Engineer: The target is a gene transfer agent family protein from Rhodobacterales.

Target sequence: MPITADAPAGGTLEQLGGEGRPLVLRNGEIERFERQHGLGIFAMLDQLLGRGEPQARHCRDLLALGLVGGGLNDKSADKLIDDLPPSENHRIRSMAQDLLLAAFIPPDAGKKKADDLVGSSAPSVRTSTKRKLKSKAPSAQA

Starting minibinder: SLLSPAQKVYHKERFKAGYKILSELFPDRQEVKNFLAGYLRRLMRREGVSEEEIEEMLKEIFKDN

Folding the sequences together gives this model.
């Protein structure tokens, strides 16, 4: 549970090159992927969902671009992924799936609900009921 | 596992949102569920969450959807 080693928002953390490395695909990395391969990111996601067979080169490039989004320069990211032999391709496919999922799932939705449980201020509808009850009971009297 | 109740809610709600978004994009709901379940299991196992609790989280995420 090393919280400081958690993945970046919308990203993942993977053991690559002997270290835990952050990966994230932001709009810039997604646009680069689409230009480089002539393949839409939604089509890539559909291939990964098992409707098609994703090409190894696409999965590898998603990871390299994810490493760039996580802070590595292009050449270091490319070398890291190029050094992985074909026996790693099954793992590379799984990592690419997780990376795309992390990019598509809004990080904020879970945070708002978690904050409601911890009692943070000013989220929407359901919090006003909870906030009303909390305000009456405890801390206003201290 | 040392995940707090708030962290568990965070992951469950995030994956519920993901399920809604992906189900709008892709018509095969079972494939979306399989994809998200695989990701959640890998993520939660890394955090040391028990298999029993992981399955409870998955039931919650996919409940009535």
């Amino acid at each position: 549970m090393p919280i400081t080693a958690d993945a970046p928002a919308g990203g993942t953390l993977e053991q690559l090159g002997g270290e835990g490395r952050p990966l994230v695909l932001r709009n810039g990395e997604i646009e680069r992927f689409e230009r480089q391969h002539g393949l839409g990111i939604f089509a890539m996601l559909d291939q990964l969902l098992g409707r098609g067979e994703p090409q190894a080169r696409h999965c590898r490039d998603l990871l390299a671009l994810g490493l760039v989004g996580g802070g590595l320069n292009d050449k270091s990211a490319d070398k890291l992924i190029d050094d992985l032999p074909p026996s790693e391709n099954h793992r590379i496919r799984s990592m690419a799936q997780d990376l795309l999922l992390a990019a598509f799932i809004p990080p904020d939705a879970g945070k708002k609900k978690a904050d409601d449980l911890v009692g943070s201020s000013a989220p929407s509808v359901r919090t006003s009921t909870k906030r009303k009850l909390k305000s009456k009971a405890p801390s206003a009297q201290a | 596992s040392l995940l707090s109740p708030a962290q568990k809610v965070y992951h469950k709600e995030r994956f519920k949102a993901g399920y809604k978004i992906l189900s709008e994009l892709f018509p095969d709901r079972q494939e979306v569920k399989n994809f998200l379940a695989g990701y959640l299991r890998r993520l939660m196992r890394r955090e040391g969450v028990s298999e029993e609790e992981i399955e409870e989280m998955l039931k919650e995420i996919f409940k009535d959807n």

All structures and binding outcomes here are computed predictions, and experiments might show something different.

What happens with L to I at position 25 of the binder?

Analyst: It scores about level with the start, which remains the reference. In the binder's first helix, L25 rests against target F42 and F104, while isoleucine reaches only F42. Losing that contact with F104 appears to cost little.

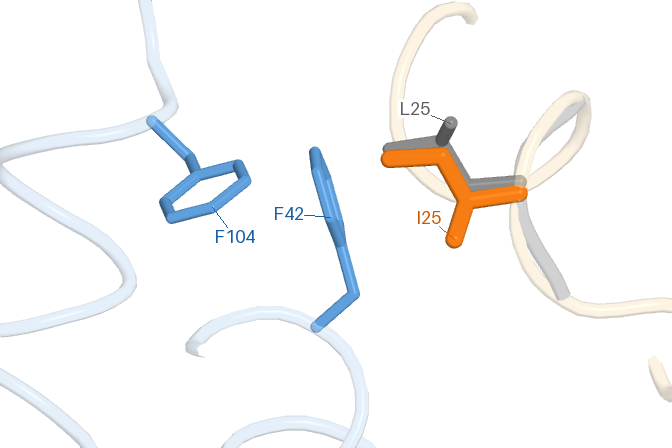
L to I at position 25 beside target F42 and F104, with the old side chain gray, the new one orange and target residues blue. Dashes in these pictures mark polar contacts in a single prediction; the text follows the consensus of the predictions, so the two can differ.

Engineer: What about R to K at position 46 with E to K at position 47?

Analyst: This variant scores above the reference and replaces it. Both positions lie in the second helix. K46 keeps arginine's hydrogen bond to the backbone of target L13, and adds packing against I3 and a salt bridge to E14. Binder E47 has no stable partner, whereas K47 pairs with target D6. Better charge matching probably helps, though neither substitution is tested alone.

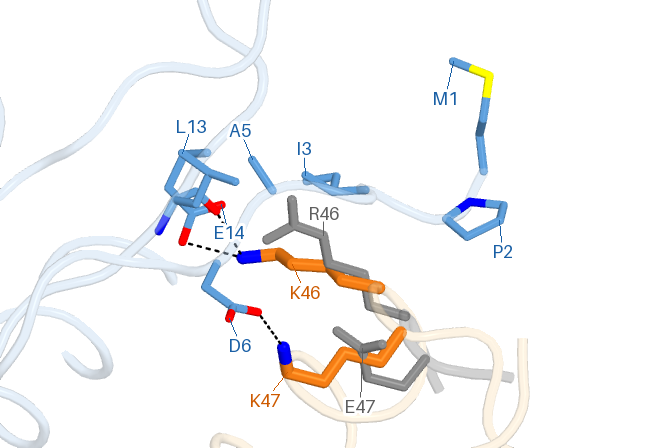
R to K at position 46 and E to K at position 47, near target I3, D6, L13 and E14.

Engineer: And G to E at position 18 with K to L at position 46?

Analyst: It scores far below the reference, and the binder cannot be placed reliably. Leucine cannot form K46's salt bridge to target E14. Glutamate also adds bulk and charge to the first helix where glycine grazes target I105. Either could be responsible.

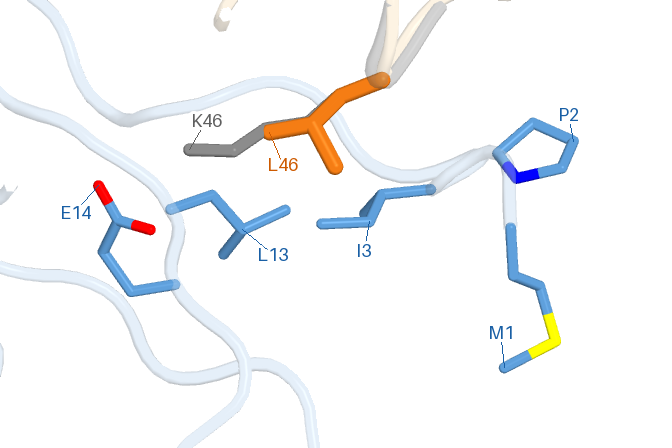
K to L at position 46, overlaid on the reference pose near target I3, L13 and E14.

Engineer: How about A to E at position 6, Y to K at position 10 and Y to K at position 39?

Analyst: Together they score below the reference, and the binder shifts. In the first helix, position 6 lets go of target A114, and position 10 loses P107, G110 and K111. In the second, K39 gives up tyrosine's packing against target L101 and A102 for hydrogen bonds to S94 and Q97 and a salt bridge to D98. The new polar contacts apparently do not repay the losses.

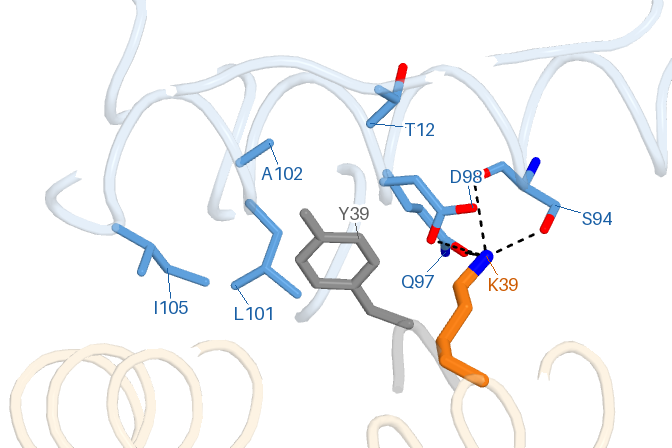
Y to K at position 39 among target S94, Q97, D98, L101 and A102.

Engineer: What does E to I at position 13 do?

Analyst: It scores below the reference. Isoleucine keeps this first-helix position against target K113 and adds G110, but binder V9 loses K113, and binder Y10 and R14 lose their packing with target P107. Removing a negative charge beside a lysine may also matter.

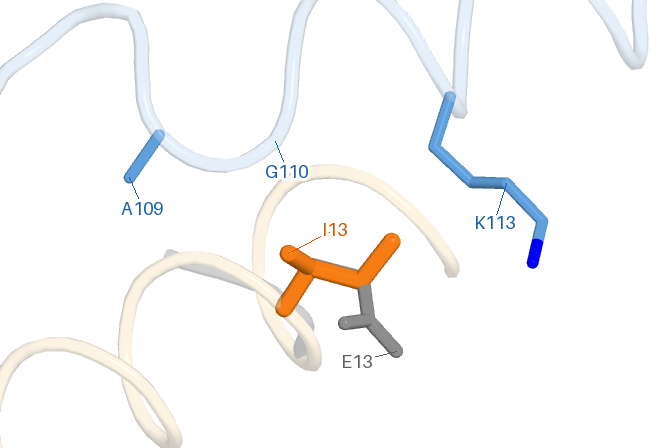
E to I at position 13 beside target A109, G110 and K113.

Engineer: Take A to E at position 6, Y to F at position 10 and L to V at position 25.

Analyst: That scores about the same, so the reference stays. E6 retains contact with target A114 and adds V118. F10 loses tyrosine's hydrogen bond to the backbone of target P107 but still lies against G110 and K111, and V25 still meets target F42. The ring at position 10 may matter more than its hydroxyl.

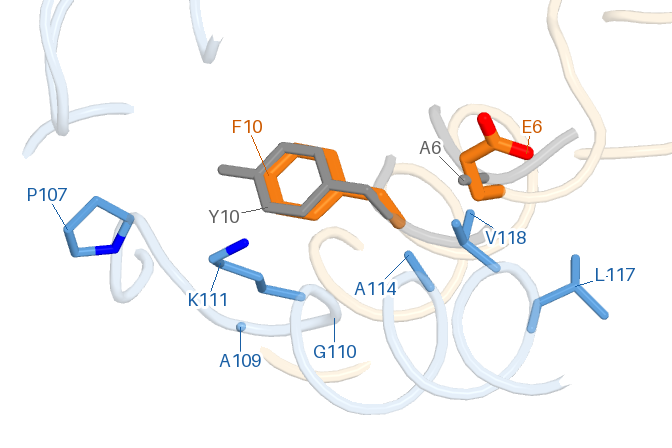
Y to F at position 10 and A to E at position 6, near target P107, G110, K111, A114 and V118.

Engineer: What about I to L at position 21, E to A at position 31 and L to S at position 36?

Analyst: The variant scores above the reference, and all three substitutions carry forward. In the first helix, I21's packing against target P106 gives way to glancing contact with F104, I105 and P106. Positions 31 and 36, in the second helix, only skim the target before and after. Elsewhere, binder E13 gains target G110 and binder R14 gains A109, while hydrogen bonds to the target backbone are lost. These mixed changes do not explain the gain.

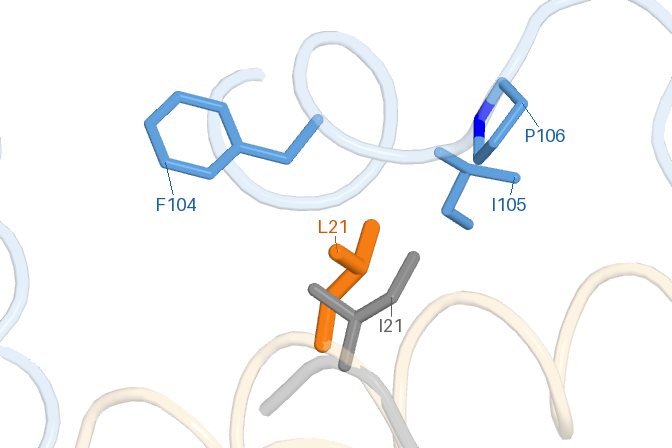
I to L at position 21 beside target F104, I105 and P106.

Engineer: And L to I at position 21 with G to E at position 48?

Analyst: This pair scores above the reference and takes its place. The restored isoleucine sits against target F104, which leucine only brushes. Position 48, in a loop, has no lasting target contact as either residue. Closer packing might help, but an indirect effect of E48 is also possible.

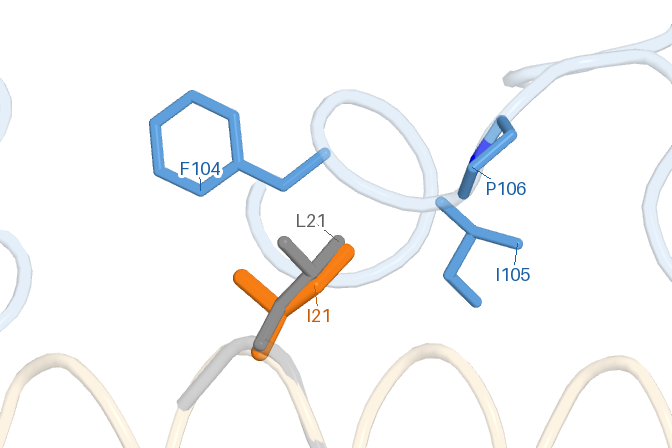
L to I at position 21 beside target F104, I105 and P106.

Engineer: How does L to A at position 2 fare with V to L at position 32?

Analyst: It scores far below the reference, with no dependable binding arrangement. Binder L2, in the opening loop, only grazes target I3 and T4, and V32, in the second helix, only grazes target L49. Such light contacts leave the size of the drop unexplained.

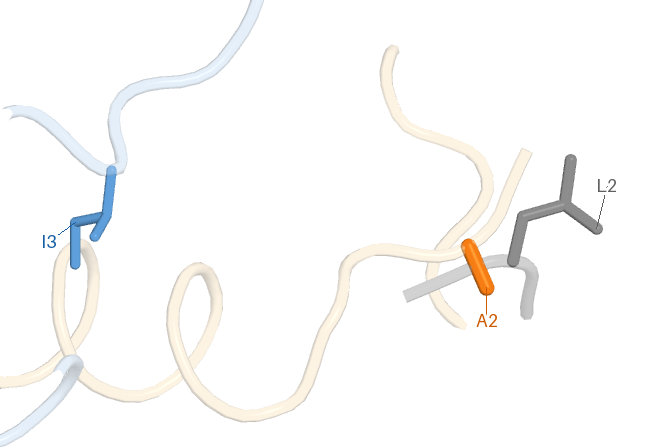
L to A at position 2 beside target I3.

Engineer: What about E to D at position 13 with K to Y at position 47?

Analyst: The pair scores roughly even with the reference and is not kept. E13 now has a salt bridge to target K113, and the shorter aspartate touches that lysine without forming one. Y47 hydrogen-bonds to target D6, whereas K47 in this reference merely skims I3, T4 and A5. The effects may offset each other, or both may be small.

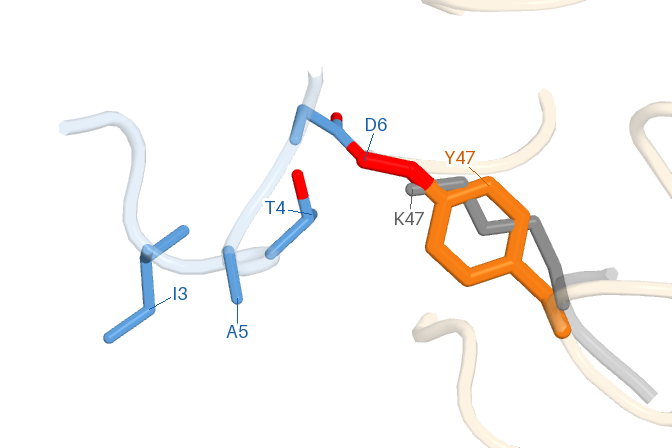
K to Y at position 47 near target I3, T4, A5 and D6.

Engineer: And F to L at position 26?

Analyst: On its own, that scores far below the reference. From the loop between the helices, F26 spans target L45, D46 and L49, while leucine reaches only L49. Binder I21 also loses target F104, and binder R14 loses a hydrogen bond to the backbone of target P106. This largely hydrophobic patch seems to need the broad ring.

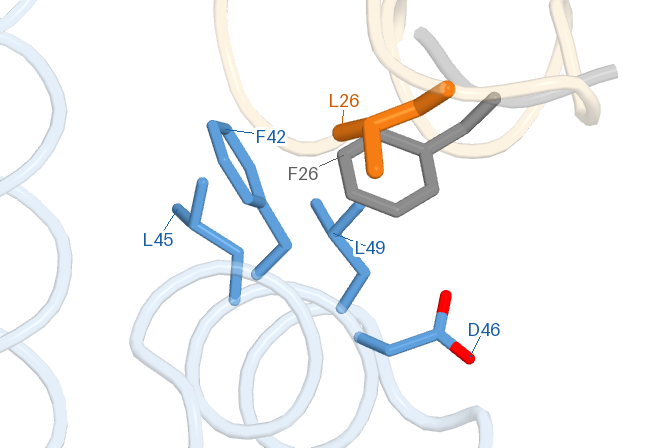
F to L at position 26 among target F42, L45, D46 and L49.

Engineer: What does Y to F at position 39 do?

Analyst: It scores below the reference. Both rings lie against target D98, L101 and I105, so the contacts do not show why. The hydroxyl may suit the polar surroundings of D98, although no hydrogen bond is predicted.

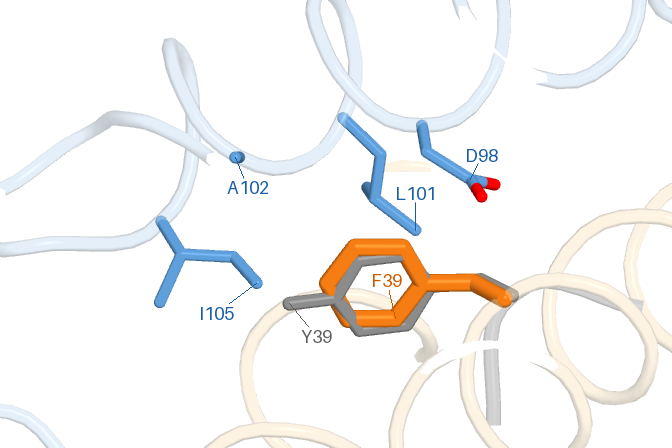
Y to F at position 39 near target D98, L101, A102 and I105.

Engineer: Consider L to D at position 2 with G to Q at position 18.

Analyst: That variant scores far below the reference. D2 loses leucine's faint contact with the target, and Q18 presses against target I105. The binder shifts, its F35 losing target L48 and its R42 losing packing with target S94 and D98. Like the earlier glutamate, this suggests little room at position 18, though neither substitution is isolated.

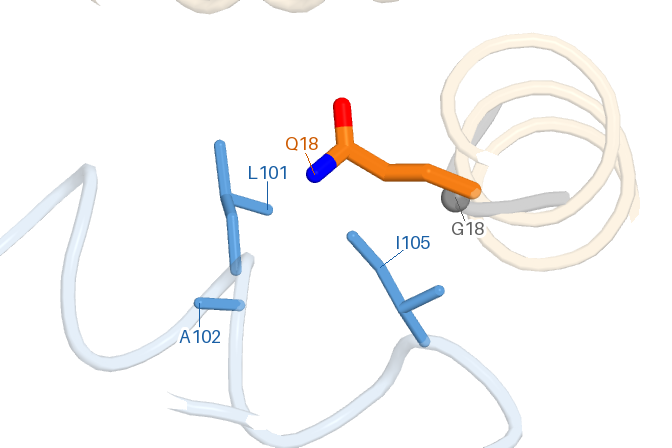
G to Q at position 18 beside target L101, A102 and I105.

Engineer: How about A to Y at position 6 with E to I at position 13?

Analyst: They score below the reference. Y6 settles against target A114 and D115, where alanine makes little contact, but I13 gives up the salt bridge to target K113. Since that substitution also does harm alone, it is the likelier cause.

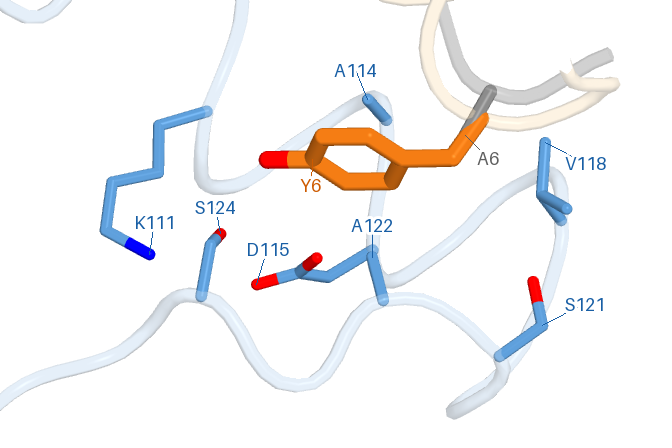
A to Y at position 6 near target K111, A114, D115 and V118.

Engineer: And E to Q at position 13 with F to E at position 35?

Analyst: This scores far below the reference, and the binder's placement becomes uncertain. In the second helix, F35 contacts target L45, L48, L49, Q97 and L101. Burying a charge among those leucines is probably costly, and glutamine cannot keep the salt bridge to target K113.

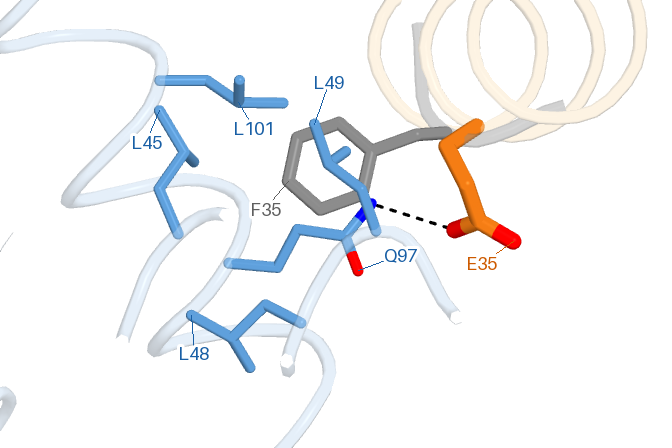
F to E at position 35 among target L45, L48, L49, Q97 and L101.

Engineer: What about F to A at position 35?

Analyst: It scores above the reference and becomes the new one. Alanine gives up the ring's packing and only brushes target L49, Q97 and L101. However, binder Y10 and R14 regain hydrogen bonds to the target backbone, at P107 and A102 respectively. A small, uncharged residue may let the binder seat better, which would fit both this result and the one with glutamate.

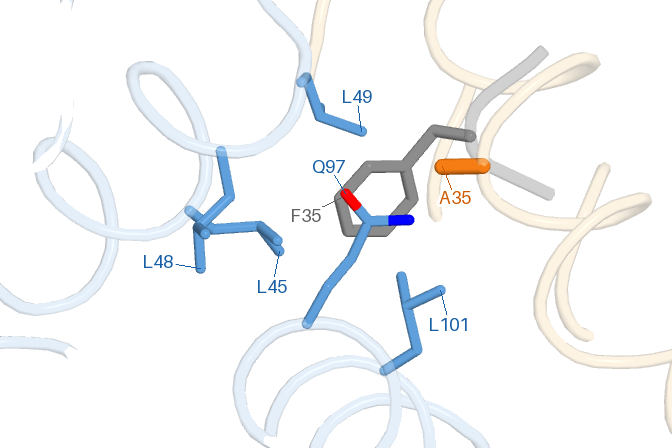
F to A at position 35 among target L45, L48, L49, Q97 and L101.

Engineer: What happens with R to K at position 14 and L to K at position 22?

Analyst: The pair scores far below the reference, and no reliable complex emerges. Both sit in the first helix. R14 hydrogen-bonds to the backbone of target A102 and lies against I105, which the shorter lysine may not reproduce. L22 nestles among target L101, F104 and I105, probably a poor place for a charge. Their separate effects are unknown.

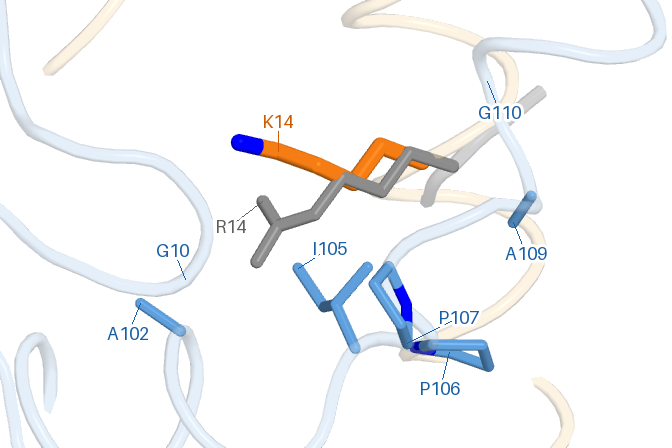
R to K at position 14 near target A102, I105, P106 and P107.

Engineer: And Y to K at position 39 alone?

Analyst: It scores far below the reference, with no trustworthy placement. Tyrosine covers target D98, L101 and A102, and a flexible, charged chain seems a poor replacement for its ring. That agrees with the earlier K39 variant, which falls short despite a salt bridge to D98.

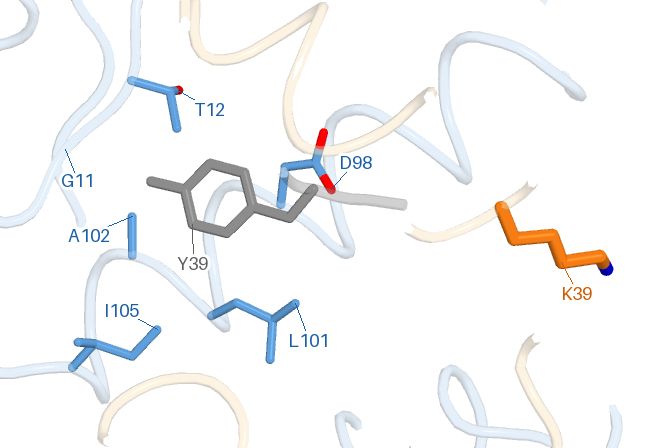
Y to K at position 39, overlaid on the reference pose near target D98, L101, A102 and I105.

Engineer: Which design is best overall?

Analyst: The variant that introduces F to A at position 35, which scores far above the start and has a confidently predicted interface. It also carries E to A at position 31, L to S at position 36, R to K at position 46, E to K at position 47 and G to E at position 48.

Final sequence: SLLSPAQKVYHKERFKAGYKILSELFPDRQAVKNASAGYLRRLMRKKEVSEEEIEEMLKEIFKDN

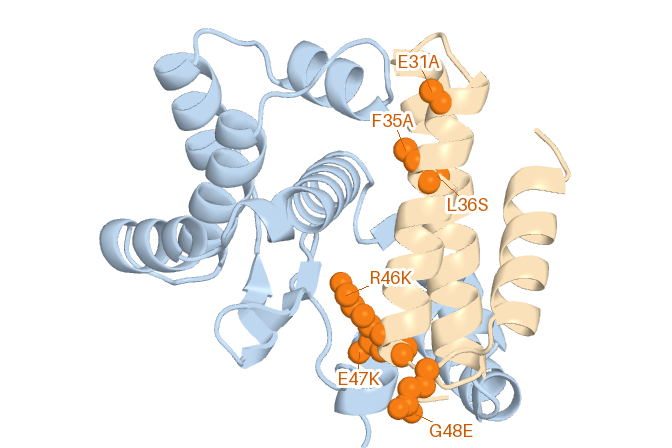
The final complex, with the target pale blue, the binder pale orange and side chains that differ from the start as orange spheres.

Engineer: What does this target want from a binder?

Analyst: The predictions favor a hydrophobic center, with binder I21, L22, L25 and F26 covering target F42, L45, L49, L101 and F104 through P106. Position 26 prefers its aromatic ring, while position 25 accepts isoleucine or valine. Binder position 39 favors tyrosine over phenylalanine or lysine, with binder R42 nearby pairing with target D98.

Along the first helix, they favor keeping V9 against target A114 and L117, a ring at position 10, an acidic residue at position 13 near target K113, and R14 reaching the target backbone. At the end of the second helix, they favor lysines at positions 46 and 47, facing target E14 and D6.

Position 35 does best with alanine, even though phenylalanine touches more of the target. Bulk at position 18 and charge at positions 18, 22 or 35 look best avoided, although that evidence comes from combined substitutions.